The nanobody in this run covered a patch on a recombinase domain-containing protein from Rhodobacter. The patch combined the target's N-terminal segment, an acidic helix end, and a loop leading into a partly hydrophobic strand.

Target sequence: MDSPLRIIGFYWTLPVPWRGFTRLPGGIDEAAAASRSIRYQRERVWRWAKDEGGQVVAEEAFLETRADRGTSAILPEVERLLAKAEAMGATLAVVNFAESFHWRPHASLWGRLQAAPRVMALDPVPVLIDGQIFDPVTHFRAWGEMAAAHTALKPKAKAEMAARIRRMKDTGASYAEIAKALNAEGVTTPGGKPWRADNLRKLLAAL

Starting nanobody: EVQLVESGGGLVQAGGSLRLSCVASGITSSSYAMAWYRQPPGNERDWVATILRRSTKYADSVKGRFTVSRDNAKNTLYLQMNSLEPEDTATYYCWDLQRSIWGQGTLVTVSS

Structure prediction before any mutation:
């Protein structure tokens, strides 16, 4: 019988020098504890791996050299990991944050990985972490997101909300958990009402 | 020994369609990680598409025109190629990512 799909998870984040985050612990568990961004990427990759019937066989984290953008400093590590993936017959799984466009895309990273056959770019969908839904797009837009989401009464905004809810459901969250997370963020239905498991289910069923 | 055999190549007019097949022999269960590559005449081999158990990925040059799929019951990988252009002319290879095994290739020629 063939082995399950072997997966290498690769995570990266920016330093936060004004909060003293300028080094990354060497162990992946400690790195994930030190960075919500790395913790999110790990959870995203592990859940995707489970859905693929794969096994995460290695994990690596990288801390960028600048606080404001991705740089070419990541490339030597990327080349090492691609060589490791080839040697192991593994897939390299990397979350692509390009959908958070107000964040600079990591041009050096994705310039190398975009066409690499062993690389799977994962959309930054919400995941359940410690009993709470973490949505990286919403998280990074927290300052303006509540106002924009509160005024989303248009049909286009409804379709976007349904897509967000479906992504959360795809992470294994129950409708009740999704409703609690959205309400805690102040995100309302298009009609300005709190979410409930029933109206989430009805919204997705109407599409 | 596992062997990969491509078929379905041929001559087609620009705008046409072809479906390539890659049959795995000598195996009783499917590999989950497979890919298509192509080698244009006089050029290096280019990646085209990857398929895992559930995920797919496409090179930008073929996205929206090509579809990779699999029939696990037949141990067969497919590449559906639509809206073919002369630049798609190449020998197409399937590749088992997990075992690093190449097929023999099948030639696709797209005429203007």
């Amino acid at each position: 019988m063939d082995s399950p799909l072997r997966i290498i998870g690769f995570y990266w984040t920016l330093p936060v020098p004004w909060r003293g985050f300028t080094r990354l612990p060497g162990g992946i568990d400690e790195a994930a504890a030190a960075s919500r961004s790395i913790r999110y990427q790990r959870e995203r990759v592990w859940r995707w791996a489970k859905d693929e019937g794969g096994q995460v066989v290695a994990e690596e984290a990288f801390l960028e050299t600048r606080a404001d953008r991705g740089t070419s400093a990541i490339l030597p590590e990327v080349e090492r990991l691609l060589a490791k993936a080839e040697a192991m017959g593994a897939t390299l799984a990397v979350v692509n944050f390009a959908e958070s466009f107000h964040w600079r895309p990591h041009a050096s990273l994705w310039g190398r990985l975009q066409a690499a056959p062993r690389v799977m770019a994962l959309d930054p969908v919400p995941v359940l972490i410690d009993g709470q839904i973490f949505d990286p797009v919403t998280h990074f837009r927290a300052w303006g997101e509540m106002a924009a989401a509160h005024t989303a009464l248009k049909p286009k905004a409804k379709a976007e909300m349904a897509a967000r809810i479906r992504r959360m459901k795809d992470t294994g969250a129950s409708y009740a958990e999704i409703a609690k997370a959205l309400n805690a963020e102040g995100v309302t239905t298009p009609g300005g009402k709190p979410w409930r498991a029933d109206n989430l289910r009805k919204l997705l069923a109407a599409l | 020994e596992v062997q990969l055999v491509e078929s379905g190549g041929g001559l087609v007019q620009a705008g046409g369609s072809l479906r390539l097949s890659c049959v795995a022999s000598g195996i009783t269960s499917s590999s989950y990680a497979m890919a298509w590559y192509r080698q244009p005449p006089g050029n290096e081999r280019d990646w085209v598409a990857t398929i895992l158990r559930r995920s797919t990925k496409y090179a930008d040059s073929v996205k929206g025109r090509f579809t990779v799929s699999r029939d696990n019951a037949k141990n067969t990988l497919y590449l559906q190629m639509n809206s073919l252009e002369p630049e798609d002319t190449a020998t197409y290879y399937c590749w088992d990512l997990q075992r690093s095994i190449w097929g023999q290739g099948t030639l696709v020629t797209v005429s203007s």

Residues are numbered sequentially along each chain, without an antibody numbering scheme. All structures and outcomes here were predictions, and none was checked by experiment.

At the start, the binder's CDR2 lay against target W48, D51, E52 and M120. Framework residues Y37 and W47 rested on target P117, and D60 hydrogen-bonded to target Q114. CDR3 met target R118, and CDR1 lay along the N-terminus. Each design made several replacements in the template, the best nanobody so far, and was compared with it.

## Design 1

S30N+A33Y+R53H underperformed badly in silico. Binder S30 and A33 in CDR1 had only grazed target D2 and L5, while R53 in CDR2 lay against target E52 and bonded to it through its backbone. The variant had no reliable binding pose. Tyrosine may have been too large for alanine's space, but the three effects could not be separated.

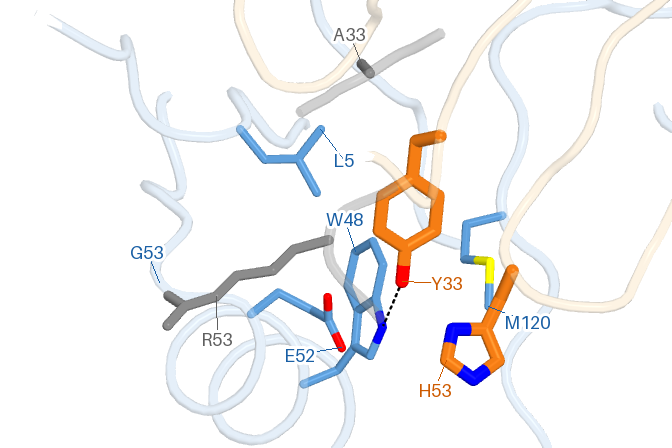
A33Y and R53H near target L5, W48, E52 and M120, with old side chains gray, new ones orange and target residues blue. The close-ups each come from a single predicted structure, whose polar contacts are dashed; only those that persist from model to model count as bonds in the text.

## Design 2

R54I+L97A was expected to hurt severely. In CDR2, R54 had packed against target D51 and E52 and hydrogen-bonded to both, a natural role for a long cation beside two acids. In CDR3, L97 had leaned on target R118 and bonded to it through its backbone. No convincing complex formed, perhaps because isoleucine offered that acidic spot neither charge nor a side-chain donor.

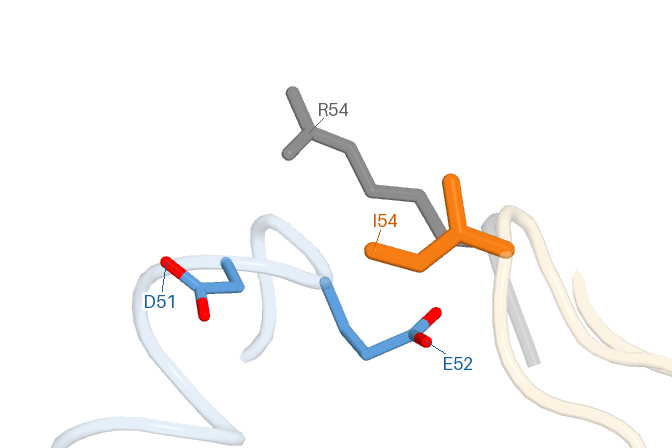
R54I beside target D51 and E52.

## Design 3

K57E+L97Y was predicted to diminish binding sharply. Binder K57 had crossed target M120 and hydrogen-bonded to the backbone of target L113, A116 and V119. An ammonium group suits such a cluster of carbonyl oxygens, which a carboxylate would repel. That plausibly explained the loss of a defined pose, although tyrosine beside target R118 may have contributed.

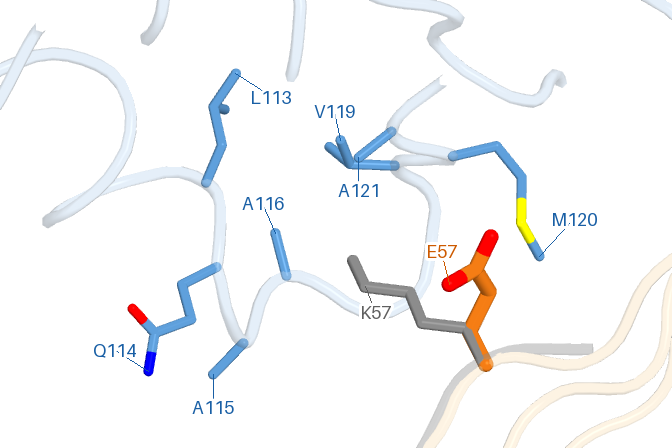
K57E, superimposed on the template's pose, near target L113, A116, V119 and M120.

## Design 4

S55L+L97Q also fell far short of the template in silico. Binder S55 in CDR2 had hydrogen-bonded to target W48 and E52, reaching the latter through its backbone as well. Leucine added bulk and removed the hydroxyl, while glutamine put a polar group where L97 had packed on target R118. The variant could not be placed with confidence.

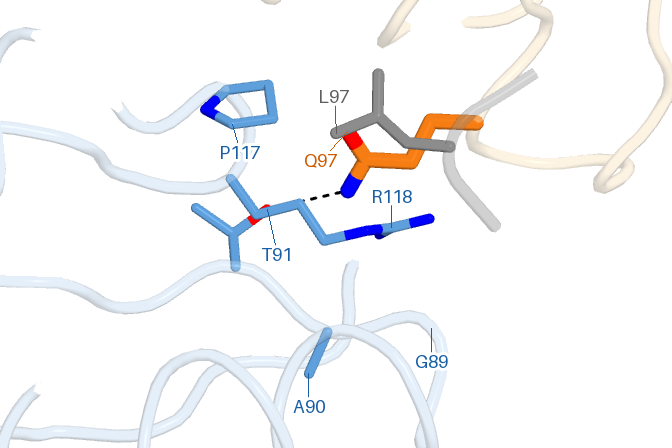
L97Q near target T91, P117 and R118.

## Design 5

S30R+T50I+R99N was expected to hurt a great deal, and its pose was uncertain. Binder S30 had been peripheral, and R99 had no consistent contact. T50, however, had hydrogen-bonded to the backbone of target P117 and packed on M120. Isoleucine keeps threonine's branching but lacks its hydroxyl, making this replacement the likeliest culprit.

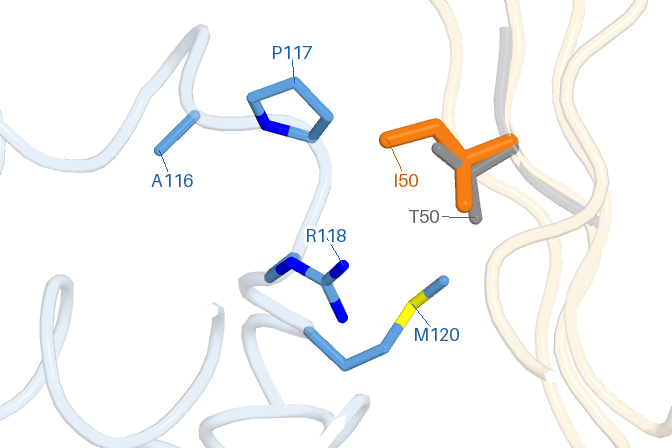
T50I, overlaid on the template's pose, beside target P117 and M120.

## Design 6

With S29R+S55K, predicted binding dropped steeply. Binder S29 had rested on target M1, and S55 had bridged target W48 and E52. Lysine might seem a good partner for that glutamate, yet no dependable pose emerged. A long side chain may not have fitted where serine bonded at close range.

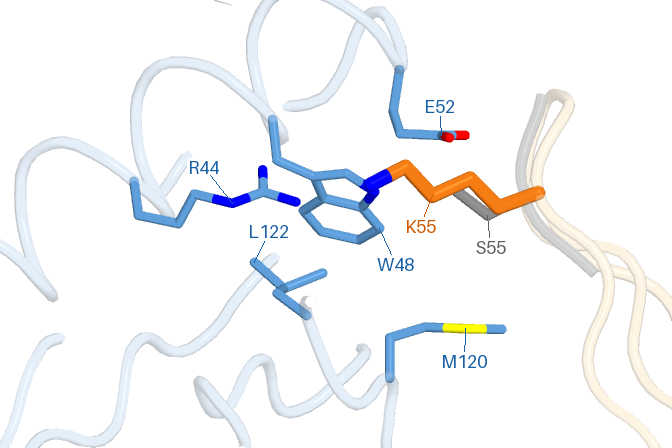
S55K, placed on the template's pose, near target R44, W48 and E52.

## Design 7

T50L+L97Y underperformed by a wide margin in silico. Leucine could not supply the hydroxyl with which binder T50 had reached the backbone of target P117, and tyrosine enlarged the residue facing target R118. Either could have been why the complex lost its defined arrangement.

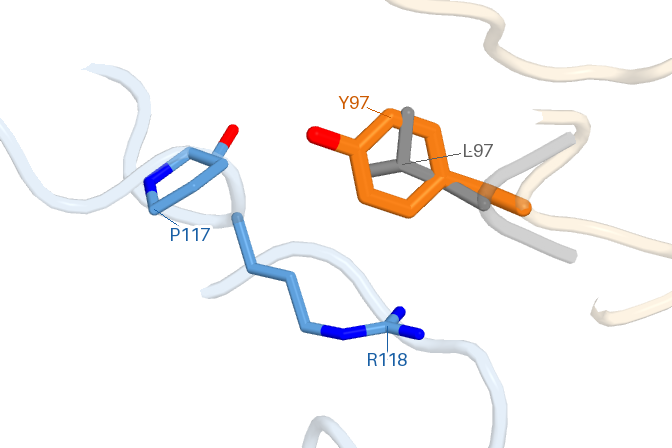
L97Y, superimposed on the template's pose, next to target P117 and R118.

## Design 8

S55R+S100R was predicted to diminish binding greatly, leaving no trustworthy pose. Arginine may have crowded the site that binder S55 occupied at target W48 and E52. The other replacement put a positive charge in CDR3 where S100 had brushed target R118, inviting repulsion.

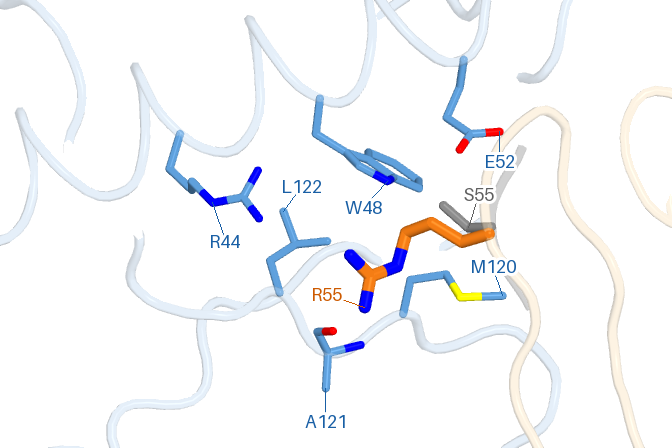
S55R, overlaid on the template's pose, near target R44, W48, E52 and M120.

## Design 9

S31G+T50D was expected to hurt badly. Binder S31 had only skimmed target D2, whereas T50 had a specific partner in the backbone of target P117. Aspartate is polar but normally cannot donate a hydrogen bond to a carbonyl, and it would sit poorly against target M120. Glycine may also have loosened CDR1, and the pose was left unresolved.

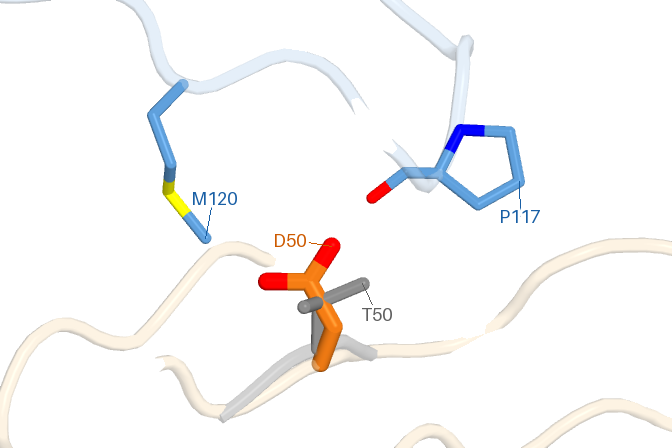
T50D, placed on the template's pose, beside target P117 and M120.

## Design 10

S31N+R54K outperformed the template in silico and took its place. Where binder S31 had just touched target D2, the longer N31 hydrogen-bonded to the backbone of target G53. Binder K54 kept the positive charge and the backbone bond to target E52, though it lacked arginine's packing and, in this model, its bond to target D51. The new CDR1 bond may have outweighed those losses.

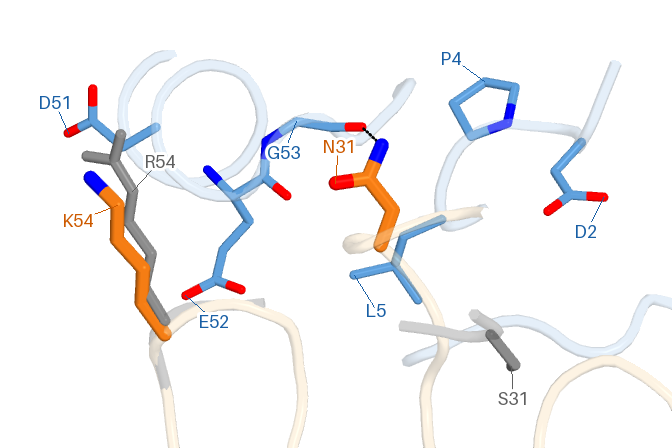
S31N and R54K near target D2, D51, E52 and G53.

## Design 11

T28N+Y32H was predicted to boost binding, and both CDR1 replacements were carried forward. Binder T28 had merely grazed target D2, but N28 bonded to it through its own backbone. H32 lightly touched target D2 and S3, where Y32 had had no stable contact, and binder L52 packed on target E52. Because the new bond used the main chain, the gain may have come from how the loop sat.

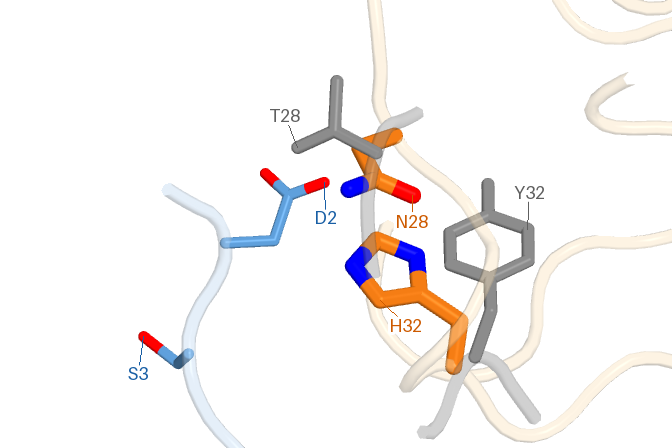
T28N and Y32H beside target D2 and S3.

## Design 12

N28L+L52Y+S55E underperformed heavily in silico, with no credible pose. Binder L52 had nestled among target L5, W48, E52 and M120, a largely hydrophobic site that tyrosine may have overfilled. Glutamate in place of binder S55 would have faced the like charge of target E52. Leucine also displaced N28, the residue bonded to target D2.

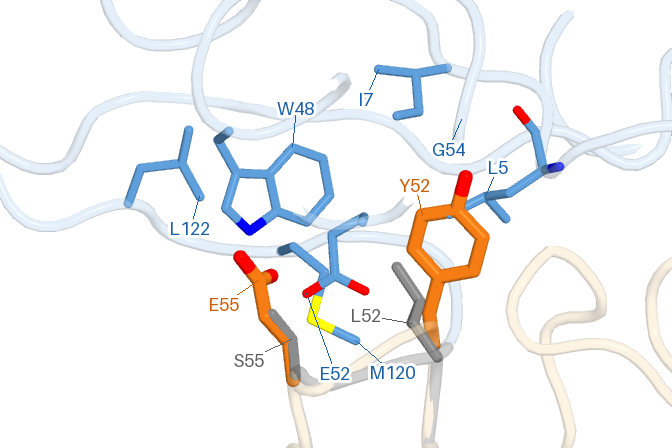
L52Y and S55E, superimposed on the template's pose, among target L5, W48, E52 and M120.

## Design 13

S29V+S55D was expected to hurt considerably. Binder S29 no longer had a regular target contact, so suspicion fell on position 55. Even the short aspartate would have swapped a hydroxyl that bonded to target E52 for a charge that repelled it. Again the binder found no clear placement.

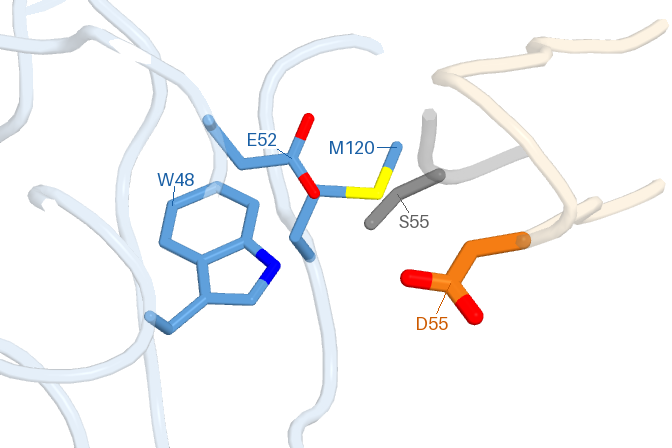
S55D near target W48, E52 and M120.

## Design 14

N31S+Q98V was predicted to diminish binding substantially, although the complex still formed. In this template, binder N31 only skirted target S3, P4 and L5, and serine made similarly faint contacts. Q98 in CDR3 had brushed target S3 through R6 and also G89, whereas valine reached only G89. Binder N28 gained some packing on target D2. These small shifts did not explain so large a loss.

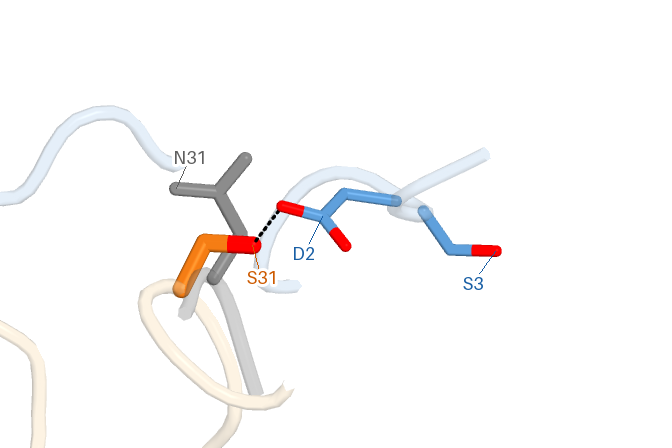
N31S beside target D2 and S3.

## Design 15

S29I+R53P+L97G was expected to help and became the new template. Binder I29, like the serine before it, made no lasting contact. P53 gave up arginine's packing and backbone bond at target E52, and G97 kept the backbone bond to target R118 without leucine's packing.

The gains lay elsewhere. Binder N31 formed a main-chain bond with target L5, the backbone of Q98 bonded to target R6, and W95 packed on target R118. Meanwhile, binder L52 lost its packing on target E52, and S55 its bond to target W48. Proline's rigidity and glycine's flexibility may have let the loops settle closer to the target's N-terminal segment, but no single replacement could be credited.

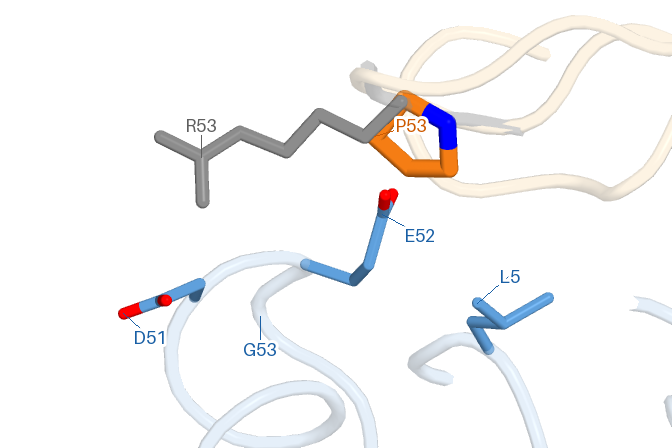
R53P near target L5, D51, E52 and G53.

## Design 16

N28Q+K54Y greatly underperformed the new template in silico. Binder N28 had bonded to target D2 through its backbone, and K54 to both target D51 and E52. No reliable pose remained. As with isoleucine earlier, removing the positive charge from position 54 was a plausible cause, though the longer glutamine may have disturbed CDR1.

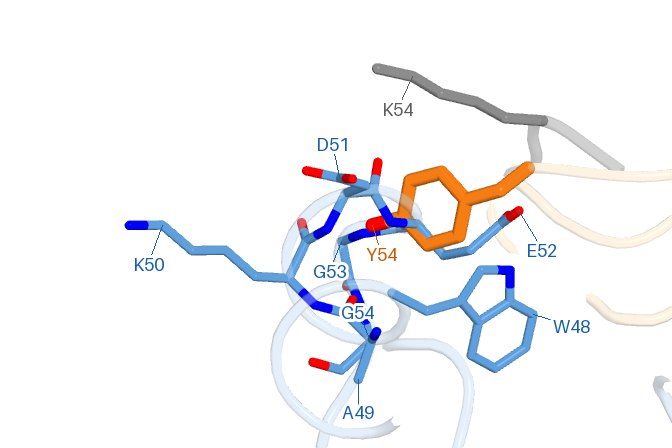
K54Y, overlaid on the template's pose, near target D51, E52 and G53.

## Design 17

L52I+P53I+S55H was predicted to diminish binding, though less drastically. Binder I52 kept target L5 and M120 but traded W48 for T91, and I53 packed on target L5 and E52, which proline had only grazed. H55 lay on target M120 and lost serine's hydrogen bonds to E52. The backbone bonds of binder N28, N31 and K54 to target D2, L5 and E52 also disappeared. The added packing apparently could not compensate.

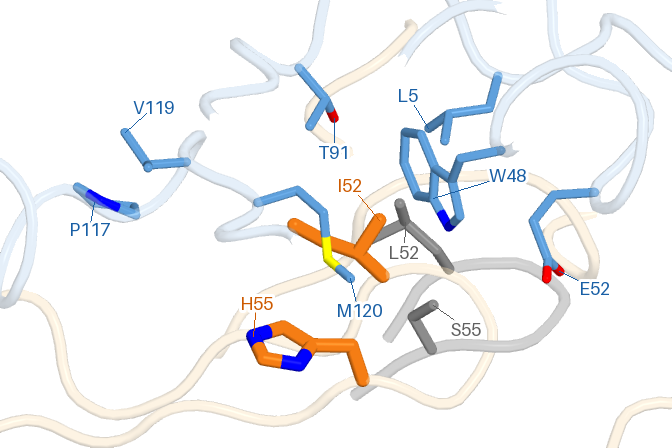
L52I and S55H among target L5, W48, E52, T91 and M120.

## What the predictions favored

The best nanobody was design 15, carrying T28N+S29I+S31N+Y32H+R53P+R54K+L97G. It far outperformed the start in silico, and its interface was modelled with confidence.

Final nanobody: EVQLVESGGGLVQAGGSLRLSCVASGINISNHAMAWYRQPPGNERDWVATILPKSTKYADSVKGRFTVSRDNAKNTLYLQMNSLEPEDTATYYCWDGQRSIWGQGTLVTVSS

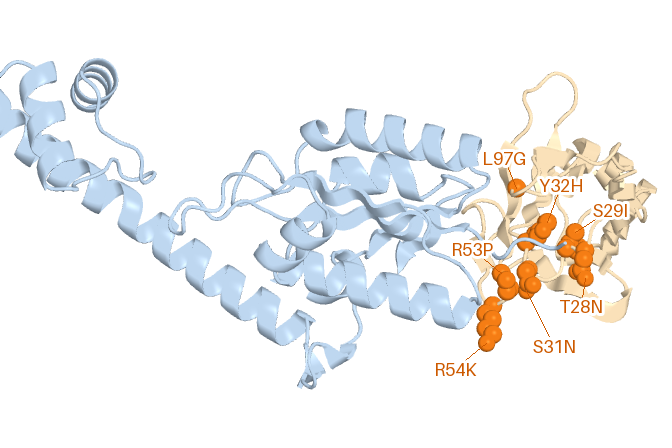
The whole final complex, with the target pale blue, the binder pale orange and the side chains that differ from the start as orange spheres.

Since replacements always came in groups, the preferences at each position were inferences. The predictions favored a CDR2 with a hydroxyl at 50 for the backbone of target P117, leucine at 52 against target L5, W48 and M120, and serine at 55 for target E52. They also favored lysine or arginine at 54 beside the acidic helix end, and lysine at 57 for the backbone of target Q114, A116 and V119.

Around this core, binder Y37, W47 and W95 supplied aromatic packing on target A115, P117 and R118, and D60 bonded to target Q114, though none of the four was varied. Binder N28, N31, G97 and Q98 added main-chain bonds to target D2, L5, R118 and R6, suggesting that loop shape mattered most there.

The changes to avoid, by these predictions, were removing the hydroxyl at 50, enlarging or charging position 55, losing the positive charge at 54 or reversing it at 57, and putting an aromatic ring at 52 or 97.